# A nanobody against a Thermus phosphatase, one substitution at a time

A methionine on a loop of the target lay where the nanobody's CDR2 and CDR3 came together, offering both a greasy side chain and a backbone open to hydrogen bonding. The target was the probable 2-phosphosulfolactate phosphatase from Thermus. Every complex described here was modelled, and every binding outcome was predicted rather than measured.

Target sequence: MRFRVDPLPLPGTYRGTAIVVDVIRATTTAGLYLRAGAKALILAPGVEAARALRQEGEILAGEVGGLPPEGFDLGNSPREVERVAGKAVAMATTNGTRAAHAALGARHILLGSLQNARAVAEKARETGEEVHLVCAGKEGQMALDDLYTAGVIGKRLKALGFSPEGEMAHLALFLAENPSFPVLSSSEAAKALVGVGLGEDVAECARVDVHGVVPRFLGMRGEGMVFGA

Starting nanobody: EVQLLESGGGEVQPGGSLRLSCAASGFTLSTSINSWYRQAPGKQREWVSVILFDGVTFYAESVKGRFTISRDNAKNTLYLQMSSLRAEDTAVYYCTSFDFDRRNPFSVKQYWGQGTLVTVKP

Computed backbone of the complex, before any changes:
């Protein structure tokens, strides 16, 4: 079986298993919400859709410009997960939730990060499908942090018998030979978080293989994509 | 036509220094990800160092503190300054680049040079 790395999402092109990556912060935070006991995640295509999807008793989480929009219960910090236990979380982020929506059409959609890199690779192997690592990017450009993370997951897929396909997969694997924190810190996403006072989130996102929770697409709720453990 | 042309290899005594160059033509190094690899006789090719398009550098542990990667954007040339050379640094050194456009990264290509031999005498 093969895996491919898409440095930006290609909506309407996914058929097998898609692993969506927005390591700073959306897909890292999503995994940690489920680990902390969230019942489900509902990934909305945008902020107004998230507001409309949130039902009584659910958490509204997300960011614009790195910060929680007005009226949101939580931002997108992977360090702030205590309030989600036992609750569904409606989420909207600038790049990550839109990347998840771009993967619609795939038979399996998983959320990957550095924190669950081994676990998401193992789950993807269990689907029996070829794998697309779908990087969210940042405002229509390739994002270094996502590509690096796709490479780290890609190394775990190689160890499970997958072959990399294409030059972008080779670049991602090449980047993954480097330590996580320095590479993430060099990214535009990390610099933007530092600029709004949330630089400690970068160190949290840089942790590798620290839990086994893999958010998995379960179906639609309105415009929202439902993910569970 | 894309080319990467290494030069600066040669024989050197232990503890000596060499500077390798890699002249690029047909694409721009400053918007690429550029790296040095080496291959000792009978061994697999191994990564030595990388410089990213924003100028951030990383090194293999075996060369950290002794080798410096740099890029001269005006000359479109990649360098590897090697110092405190040891017998185990004897290898053919290759430069490689991933050329791409961050807004159209699906066109990415990897290019390799032909290599330059570095021999550190026993």
């Amino acid at each position: 079986m093969r895996f491919r790395v898409d440095p930006l999402p290609l909506p309407g092109t996914y058929r097998g298993t898609a692993i969506v990556v927005d390591v700073i912060r959306a897909t890292t935070t999503a995994g940690l919400y489920l680990r902390a006991g969230a019942k489900a995640l509902i990934l909305a295509p945008g902020v107004e859709a998230a507001r409309a999807l949130r039902q009584e008793g659910e958490i509204l989480a997300g960011e614009v410009g790195g910060l929680p929009p007005e009226g949101f219960d939580l931002g997108n910090s992977p360090r702030e997960v205590e309030r989600v236990a036992g609750k569904a979380v409606a989420m909207a982020t600038t790049n990550g939730t839109r990347a998840a929506h771009a993967a619609l059409g795939a038979r399996h959609i998983l959320l990957g990060s550095l924190q669950n890199a081994r676990a998401v690779a193992e789950k993807a192997r269990e689907t029996g499908e070829e794998v697309h690592l779908v990087c969210a990017g940042k405002e229509g450009q390739m994002a270094l942090d996502d590509l690096y993370t796709a490479g780290v997951i890609g190394k775990r897929l190689k160890a499970l018998g997958f072959s990399p396909e294409g030059e972008m997969a080779h670049l991602a694997l090449f980047l993954a030979e480097n330590p996580s924190f320095p590479v993430l810190s060099s990214s535009e996403a990390a610099k933007a978080l530092v600029g709004v006072g949330l630089g400690e989130d970068v160190a949290e996102c840089a942790r590798v293989d620290v839990h086994g929770v893999v958010p998995r697409f379960l179906g639609m709720r309105g415009e929202g994509m439902v993910f569970g453990a | 036509e894309v080319q990467l042309l290494e030069s600066g290899g040669g024989e050197v005594q232990p503890g000596g220094s060499l500077r390798l160059s890699c002249a690029a033509s047909g694409f721009t190094l400053s918007t690429s990800i550029n790296s040095w690899y080496r291959q000792a006789p009978g061994k697999q090719r191994e990564w030595v160092s990388v410089i990213l398009f924003d100028g951030v550098t990383f090194y293999a542990e075996s060369v950290k503190g002794r080798f410096t990667i740099s890029r001269d954007n005006a000359k479109n040339t990649l360098y590897l300054q090697m110092s405190s050379l040891r017998a185990e640094d004897t290898a053919v050194y290759y430069c490689t680049s991933f050329d791409f456009d961050r807004r159209n990264p699906f066109s990415v290509k990897q290019y390799w040079g032909q290599g330059t031999l570095v021999t550190v005498k026993p």

Residues are numbered sequentially along each chain, without an antibody numbering scheme. The methionine was the target's M142. The site also took in a helical surface bearing E167, M168, H170, L171 and F174, a stretch from N178 to E188, and a patch near the N-terminus around P7 and L8. Each variant was compared with its parent, the best design up to that point.

## R102G

Replacing the nanobody's R102 with glycine made the modelled interaction much weaker. This CDR3 arginine had formed a salt bridge with the target's E188 and hydrogen bonds with the backbone of M142. The variant could not be placed reliably on the target. Glycine has no side chain to pair with a glutamate, and it may also have loosened the loop.

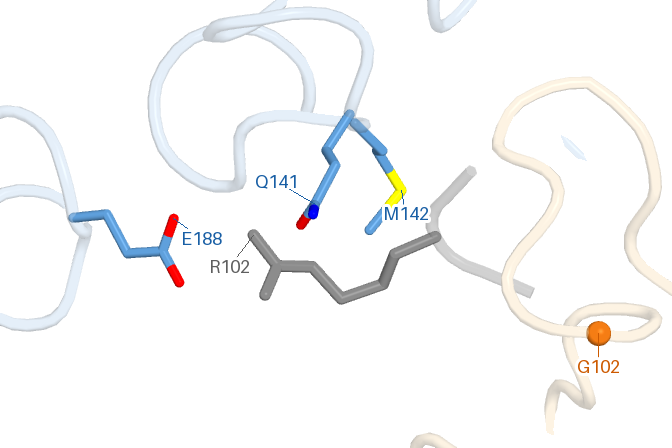
R102G laid onto the parent's pose, with the old side chain in gray, the new residue in orange and target residues Q141, M142 and E188 in blue. Dashes in these pictures mark polar contacts in a single prediction; some don't hold up in repeat predictions, and the text doesn't count them.

## P105F

Predicted affinity decreased sharply with P105F. In the parent, this CDR3 proline rested against the target's P7, L8 and M142, whereas the variant had no dependable binding pose. Proline is compact and restricts the backbone, so phenylalanine may have crowded the site, changed the loop's shape, or both.

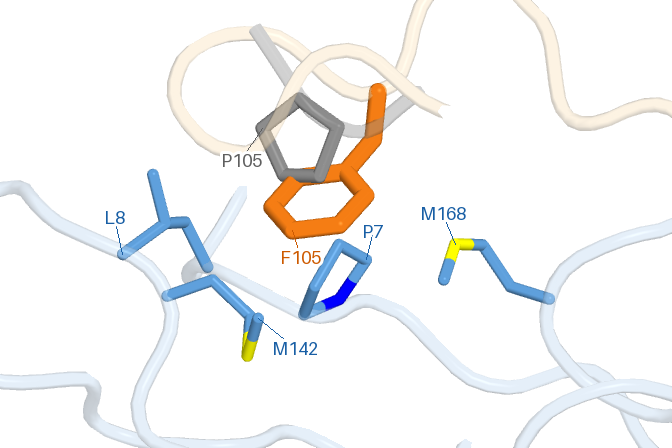
P105F beside target residues P7, L8, M142 and M168.

## F106W

F106W, one position further along CDR3, was predicted to be harmless, with about the same affinity as the parent. Phenylalanine had lain against the target's D6, P7, L8 and L10, and tryptophan kept all but D6. Elsewhere, the nanobody's D54 gained a salt bridge to the target's K191. The N-terminal patch seemed to accept either aromatic side chain, and the parent kept its phenylalanine.

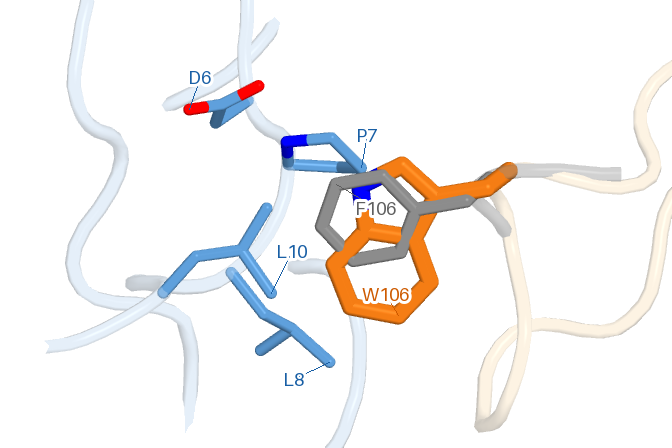
F106W with the target's D6, P7, L8 and L10.

## D54N

With D54N in CDR2, the modelled interaction got stronger. Aspartate had only grazed the target's S186 and K191, while asparagine formed hydrogen bonds with S186, including one to its backbone. An amide can donate a hydrogen bond to a backbone carbonyl, which a charged carboxylate cannot, and this probably explained the gain. The variant became the new parent.

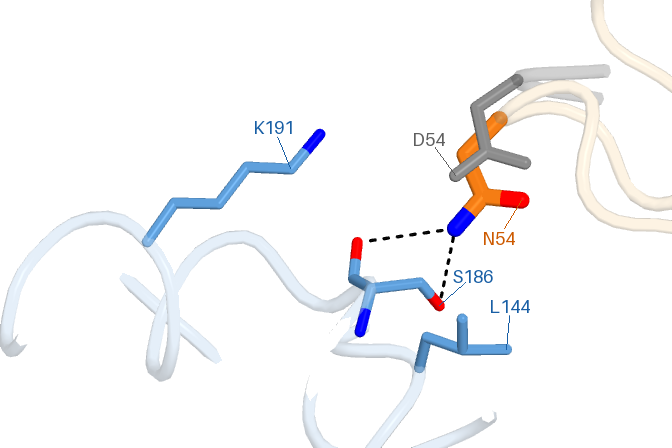
D54N near target residues L144, S186 and K191.

## R102F

On the D54N parent, R102F was predicted to be very harmful. The nanobody's arginine had leaned on the target's Q141 and M142, paired backbone to backbone with M142, and formed a salt bridge to E188. No convincing complex emerged with phenylalanine. Its ring offers bulk but no charge or hydrogen bond donor, suggesting that size alone could not stand in for arginine.

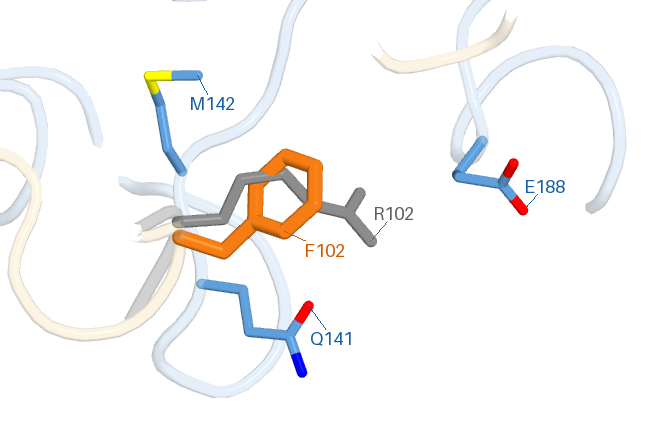
R102F alongside the target's Q141, M142 and E188.

## F98R

The CDR3 substitution F98R caused a large decrease in predicted affinity. Phenylalanine had sat against L171 on the target's helix, and the arginine variant found no well-defined pose. A likely reason was the cost of pulling a charged group out of water to face a leucine, which offers it no polar partner.

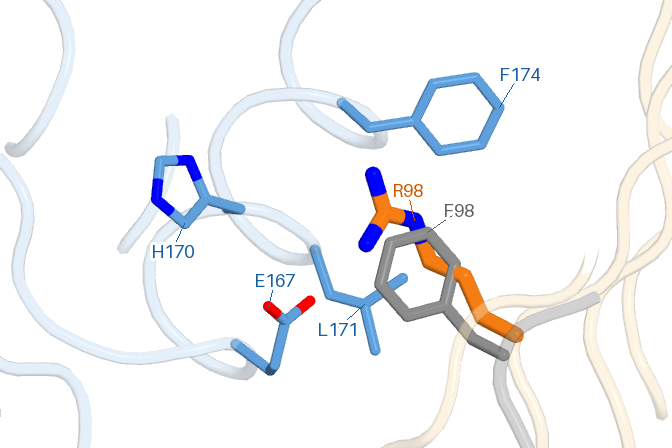
F98R and the target's helical residues E167, H170, L171 and F174.

## F58K

The modelled interaction became far weaker with F58K in CDR2. The parent's ring had covered the target's N178, P179, P182 and V183. With lysine, the nanobody's placement was too uncertain to assign contacts. Prolines and valine make a good surface for a flat aromatic ring, and a flexible, charged chain probably matched it poorly.

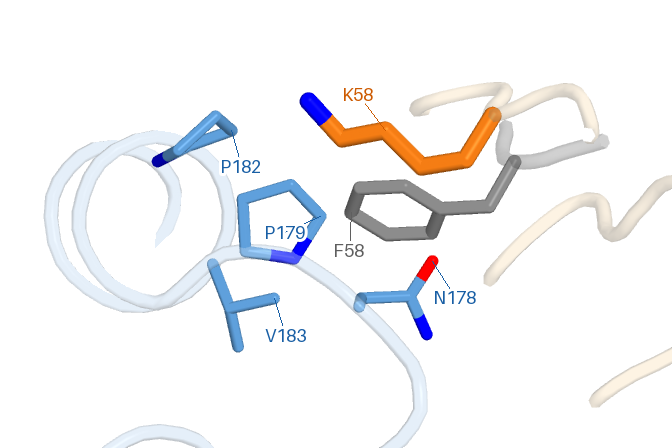
F58K next to target residues N178, P179, P182 and V183.

## V108S

Changing the nanobody's V108 to serine greatly decreased predicted affinity. This CDR3 valine had nestled against the target's E167 and M168, and the variant gave no trustworthy arrangement of the two proteins. Serine is smaller and more polar, so it plausibly gave up nonpolar contact with the methionine and the carbon stem of the glutamate.

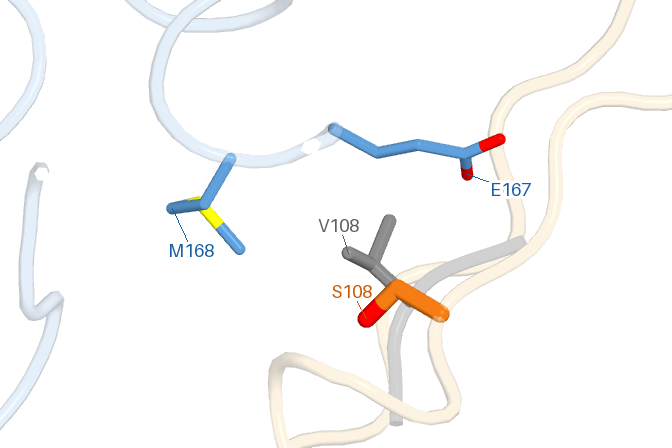
V108S laid onto the parent's pose, with target residues E167 and M168.

## R102T

R102T left the modelled interaction much weaker. In the parent, the nanobody's arginine engaged the target's Q141, M142 and E188, but the threonine variant could not be positioned with any certainty. Although threonine can form hydrogen bonds, it is short and neutral, and it presumably could not replace the salt bridge to E188.

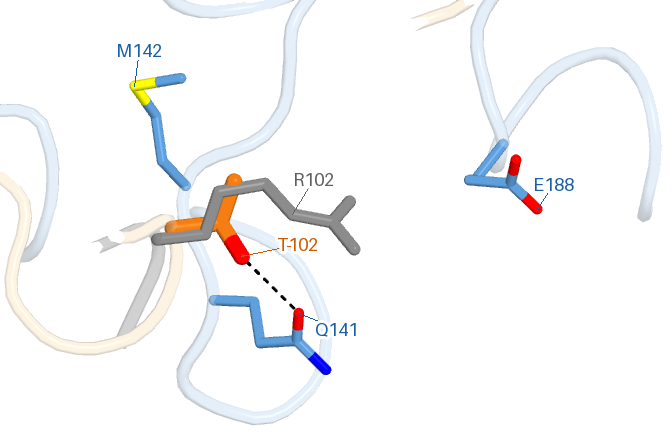
R102T with target residues Q141, M142 and E188.

## V56A

Predicted affinity increased with V56A in CDR2. Valine had pressed against the target's S186, and alanine only brushed it, so the contacts alone did not explain the gain. Perhaps a smaller side chain left more room beside the serine that the nanobody's N54 also engaged. The substitution was carried forward, making the parent D54N/V56A.

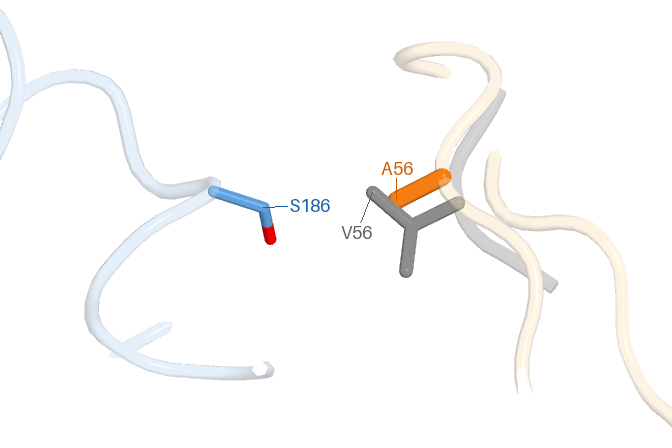
V56A beside the target's S186.

## R102Y

Tyrosine at the nanobody's position 102 was predicted to be highly harmful. Arginine's contact with the target's Q141, its hydrogen bonds to M142 and its salt bridge with E188 gave way to a glancing touch on M142. The nanobody's F106 also lost contact with the target's D6. Even with a hydroxyl group, an aromatic ring apparently could not reproduce arginine's polar network.

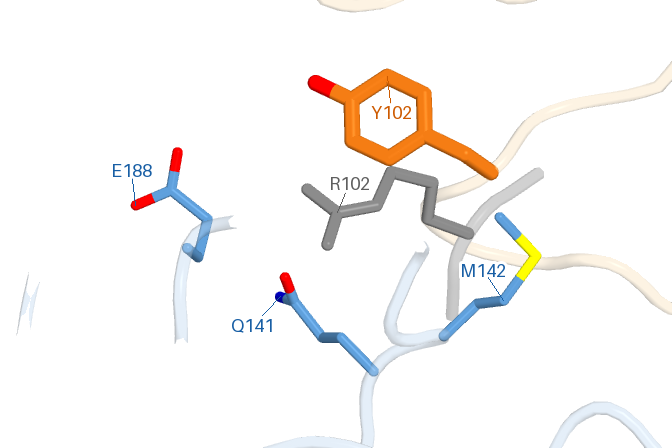
R102Y near the target's Q141, M142 and E188.

## F53L

F53L weakened the modelled interaction greatly. The CDR2 phenylalanine had rested on the target's M142, while leucine made no lasting contact with the target. The nanobody's F100 also came away from the target's L171. Both side chains are hydrophobic, so the difference probably lay in the ring's longer reach and flat shape.

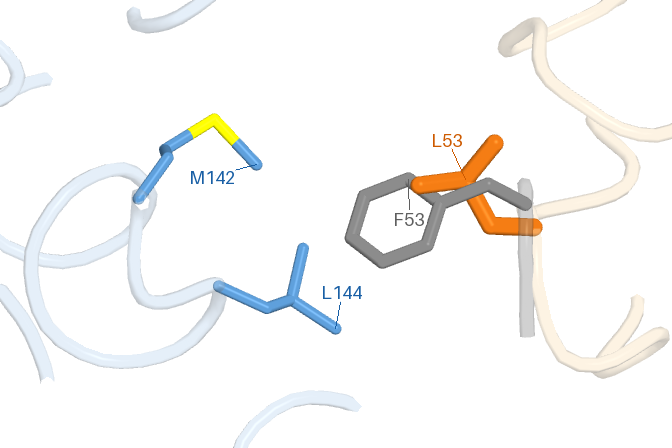
F53L with target residues M142 and L144.

## F98W

F98W was predicted to be helpful. In this parent, the nanobody's F98 contacted the target's H170, L171 and F174. Tryptophan kept H170 and L171 and exchanged F174 for E167. Elsewhere, the nanobody's F53 gained contact with the target's L144, while framework residue Y37 lost its contact with the target's F174.

The larger ring system may have fitted this part of the helix better while preserving the aromatic face that arginine lacked. The parent became D54N/V56A/F98W.

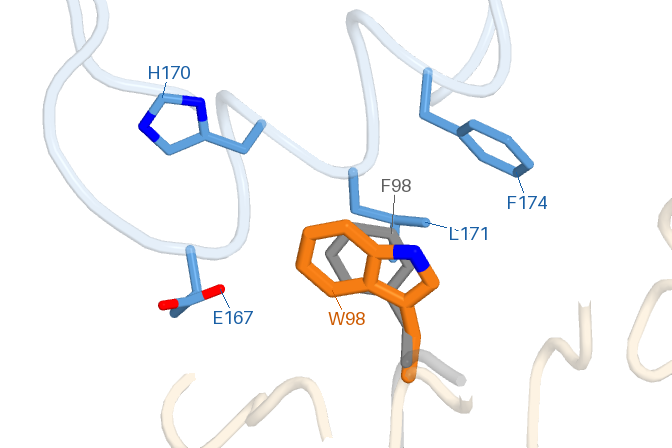
F98W alongside target residues E167, H170, L171 and F174.

## A56H

With A56H, predicted affinity decreased. Histidine made fuller contact with the target's S186 than alanine's light touch, but the nanobody's F53 lost its contact with the target's L144. Both valine and histidine had now sat against S186 and fared worse than alanine, suggesting that bulk here interfered with how CDR2 settled. Alanine stayed.

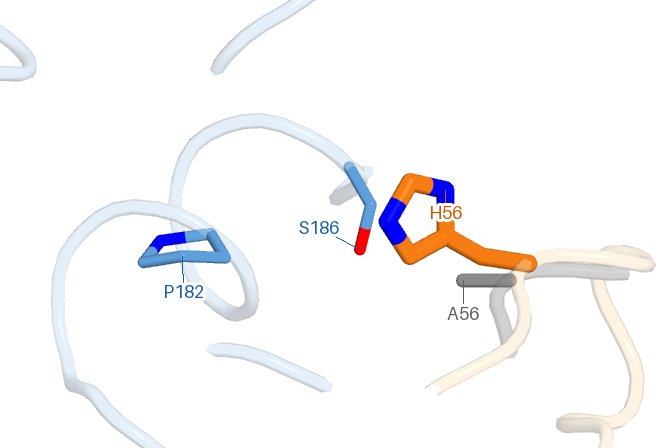
A56H next to the target's P182 and S186.

## R102G on the D54N/V56A/F98W parent

In this background, R102G made the modelled interaction far weaker. Arginine had hydrogen-bonded to the target's Q141 and M142 and paired with E188, whereas glycine held no consistent contact. The losses spread along the nanobody: F53 left the target's L144, N54 lost a hydrogen bond to the target's S186, and R103 no longer lay against the target's Q141. This suggested that the arginine helped seat both CDR2 and CDR3.

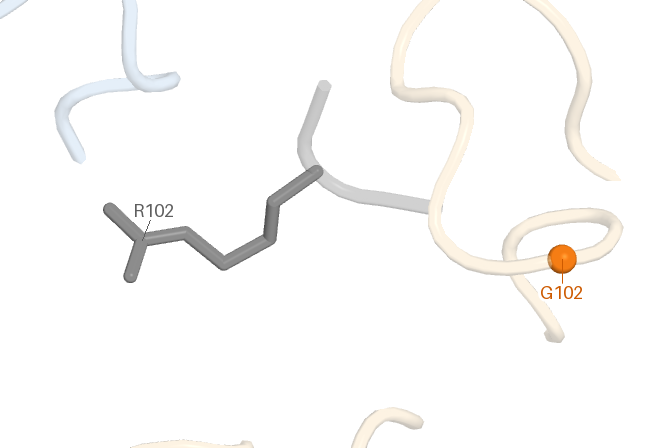
R102G with the parent laid onto the variant's pose, where no target residue was close enough to be drawn.

## The best design: D54N/V56A/F98W

The best design overall carried D54N/V56A/F98W. Its predicted affinity was far higher than that of the starting nanobody, and its interface was modelled with confidence.

Final sequence: EVQLLESGGGEVQPGGSLRLSCAASGFTLSTSINSWYRQAPGKQREWVSVILFNGATFYAESVKGRFTISRDNAKNTLYLQMSSLRAEDTAVYYCTSWDFDRRNPFSVKQYWGQGTLVTVKP

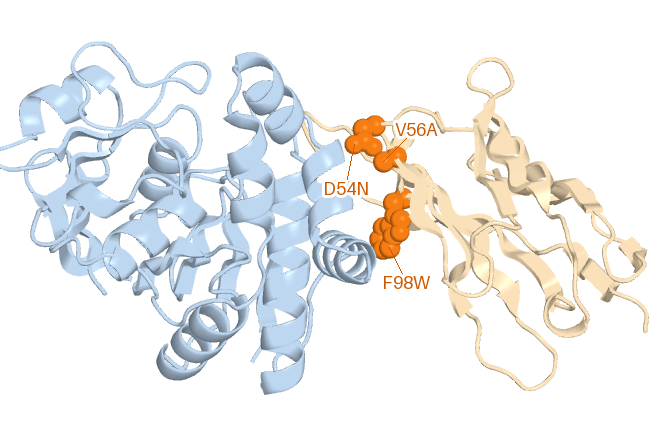
The whole final complex, with the target in pale blue, the nanobody in pale orange and the side chains of D54N/V56A/F98W as orange spheres.

## What this target wants from a binder

The predictions favored arginine at nanobody position 102, where it could hold the target's Q141 and M142 while reaching E188. Glycine, threonine, phenylalanine and tyrosine were all predicted to be very harmful there.

The other CDR3 positions tested favored largely nonpolar side chains. Tryptophan did best at 98, against the target's E167, H170 and L171. Proline at 105 and either phenylalanine or tryptophan at 106 suited the target's patch around P7 and L8, and valine at 108 suited its E167 and M168.

In CDR2, the predictions favored phenylalanine at 53, near the target's M142 and L144, and at 58, over its P182 and V183. Beside the target's S186, they preferred a neutral hydrogen bond donor, asparagine, at 54 and a small alanine at 56. The nanobody's I33, W47, V50, L52, F100 and R103 also contacted the target in the final model, but were never varied.

Besides replacing R102, the changes to avoid in the nanobody, by these predictions, were positive charges in place of the rings at 58 and 98, bulky residues at 56 and 105, leucine at 53, and a small polar residue at 108.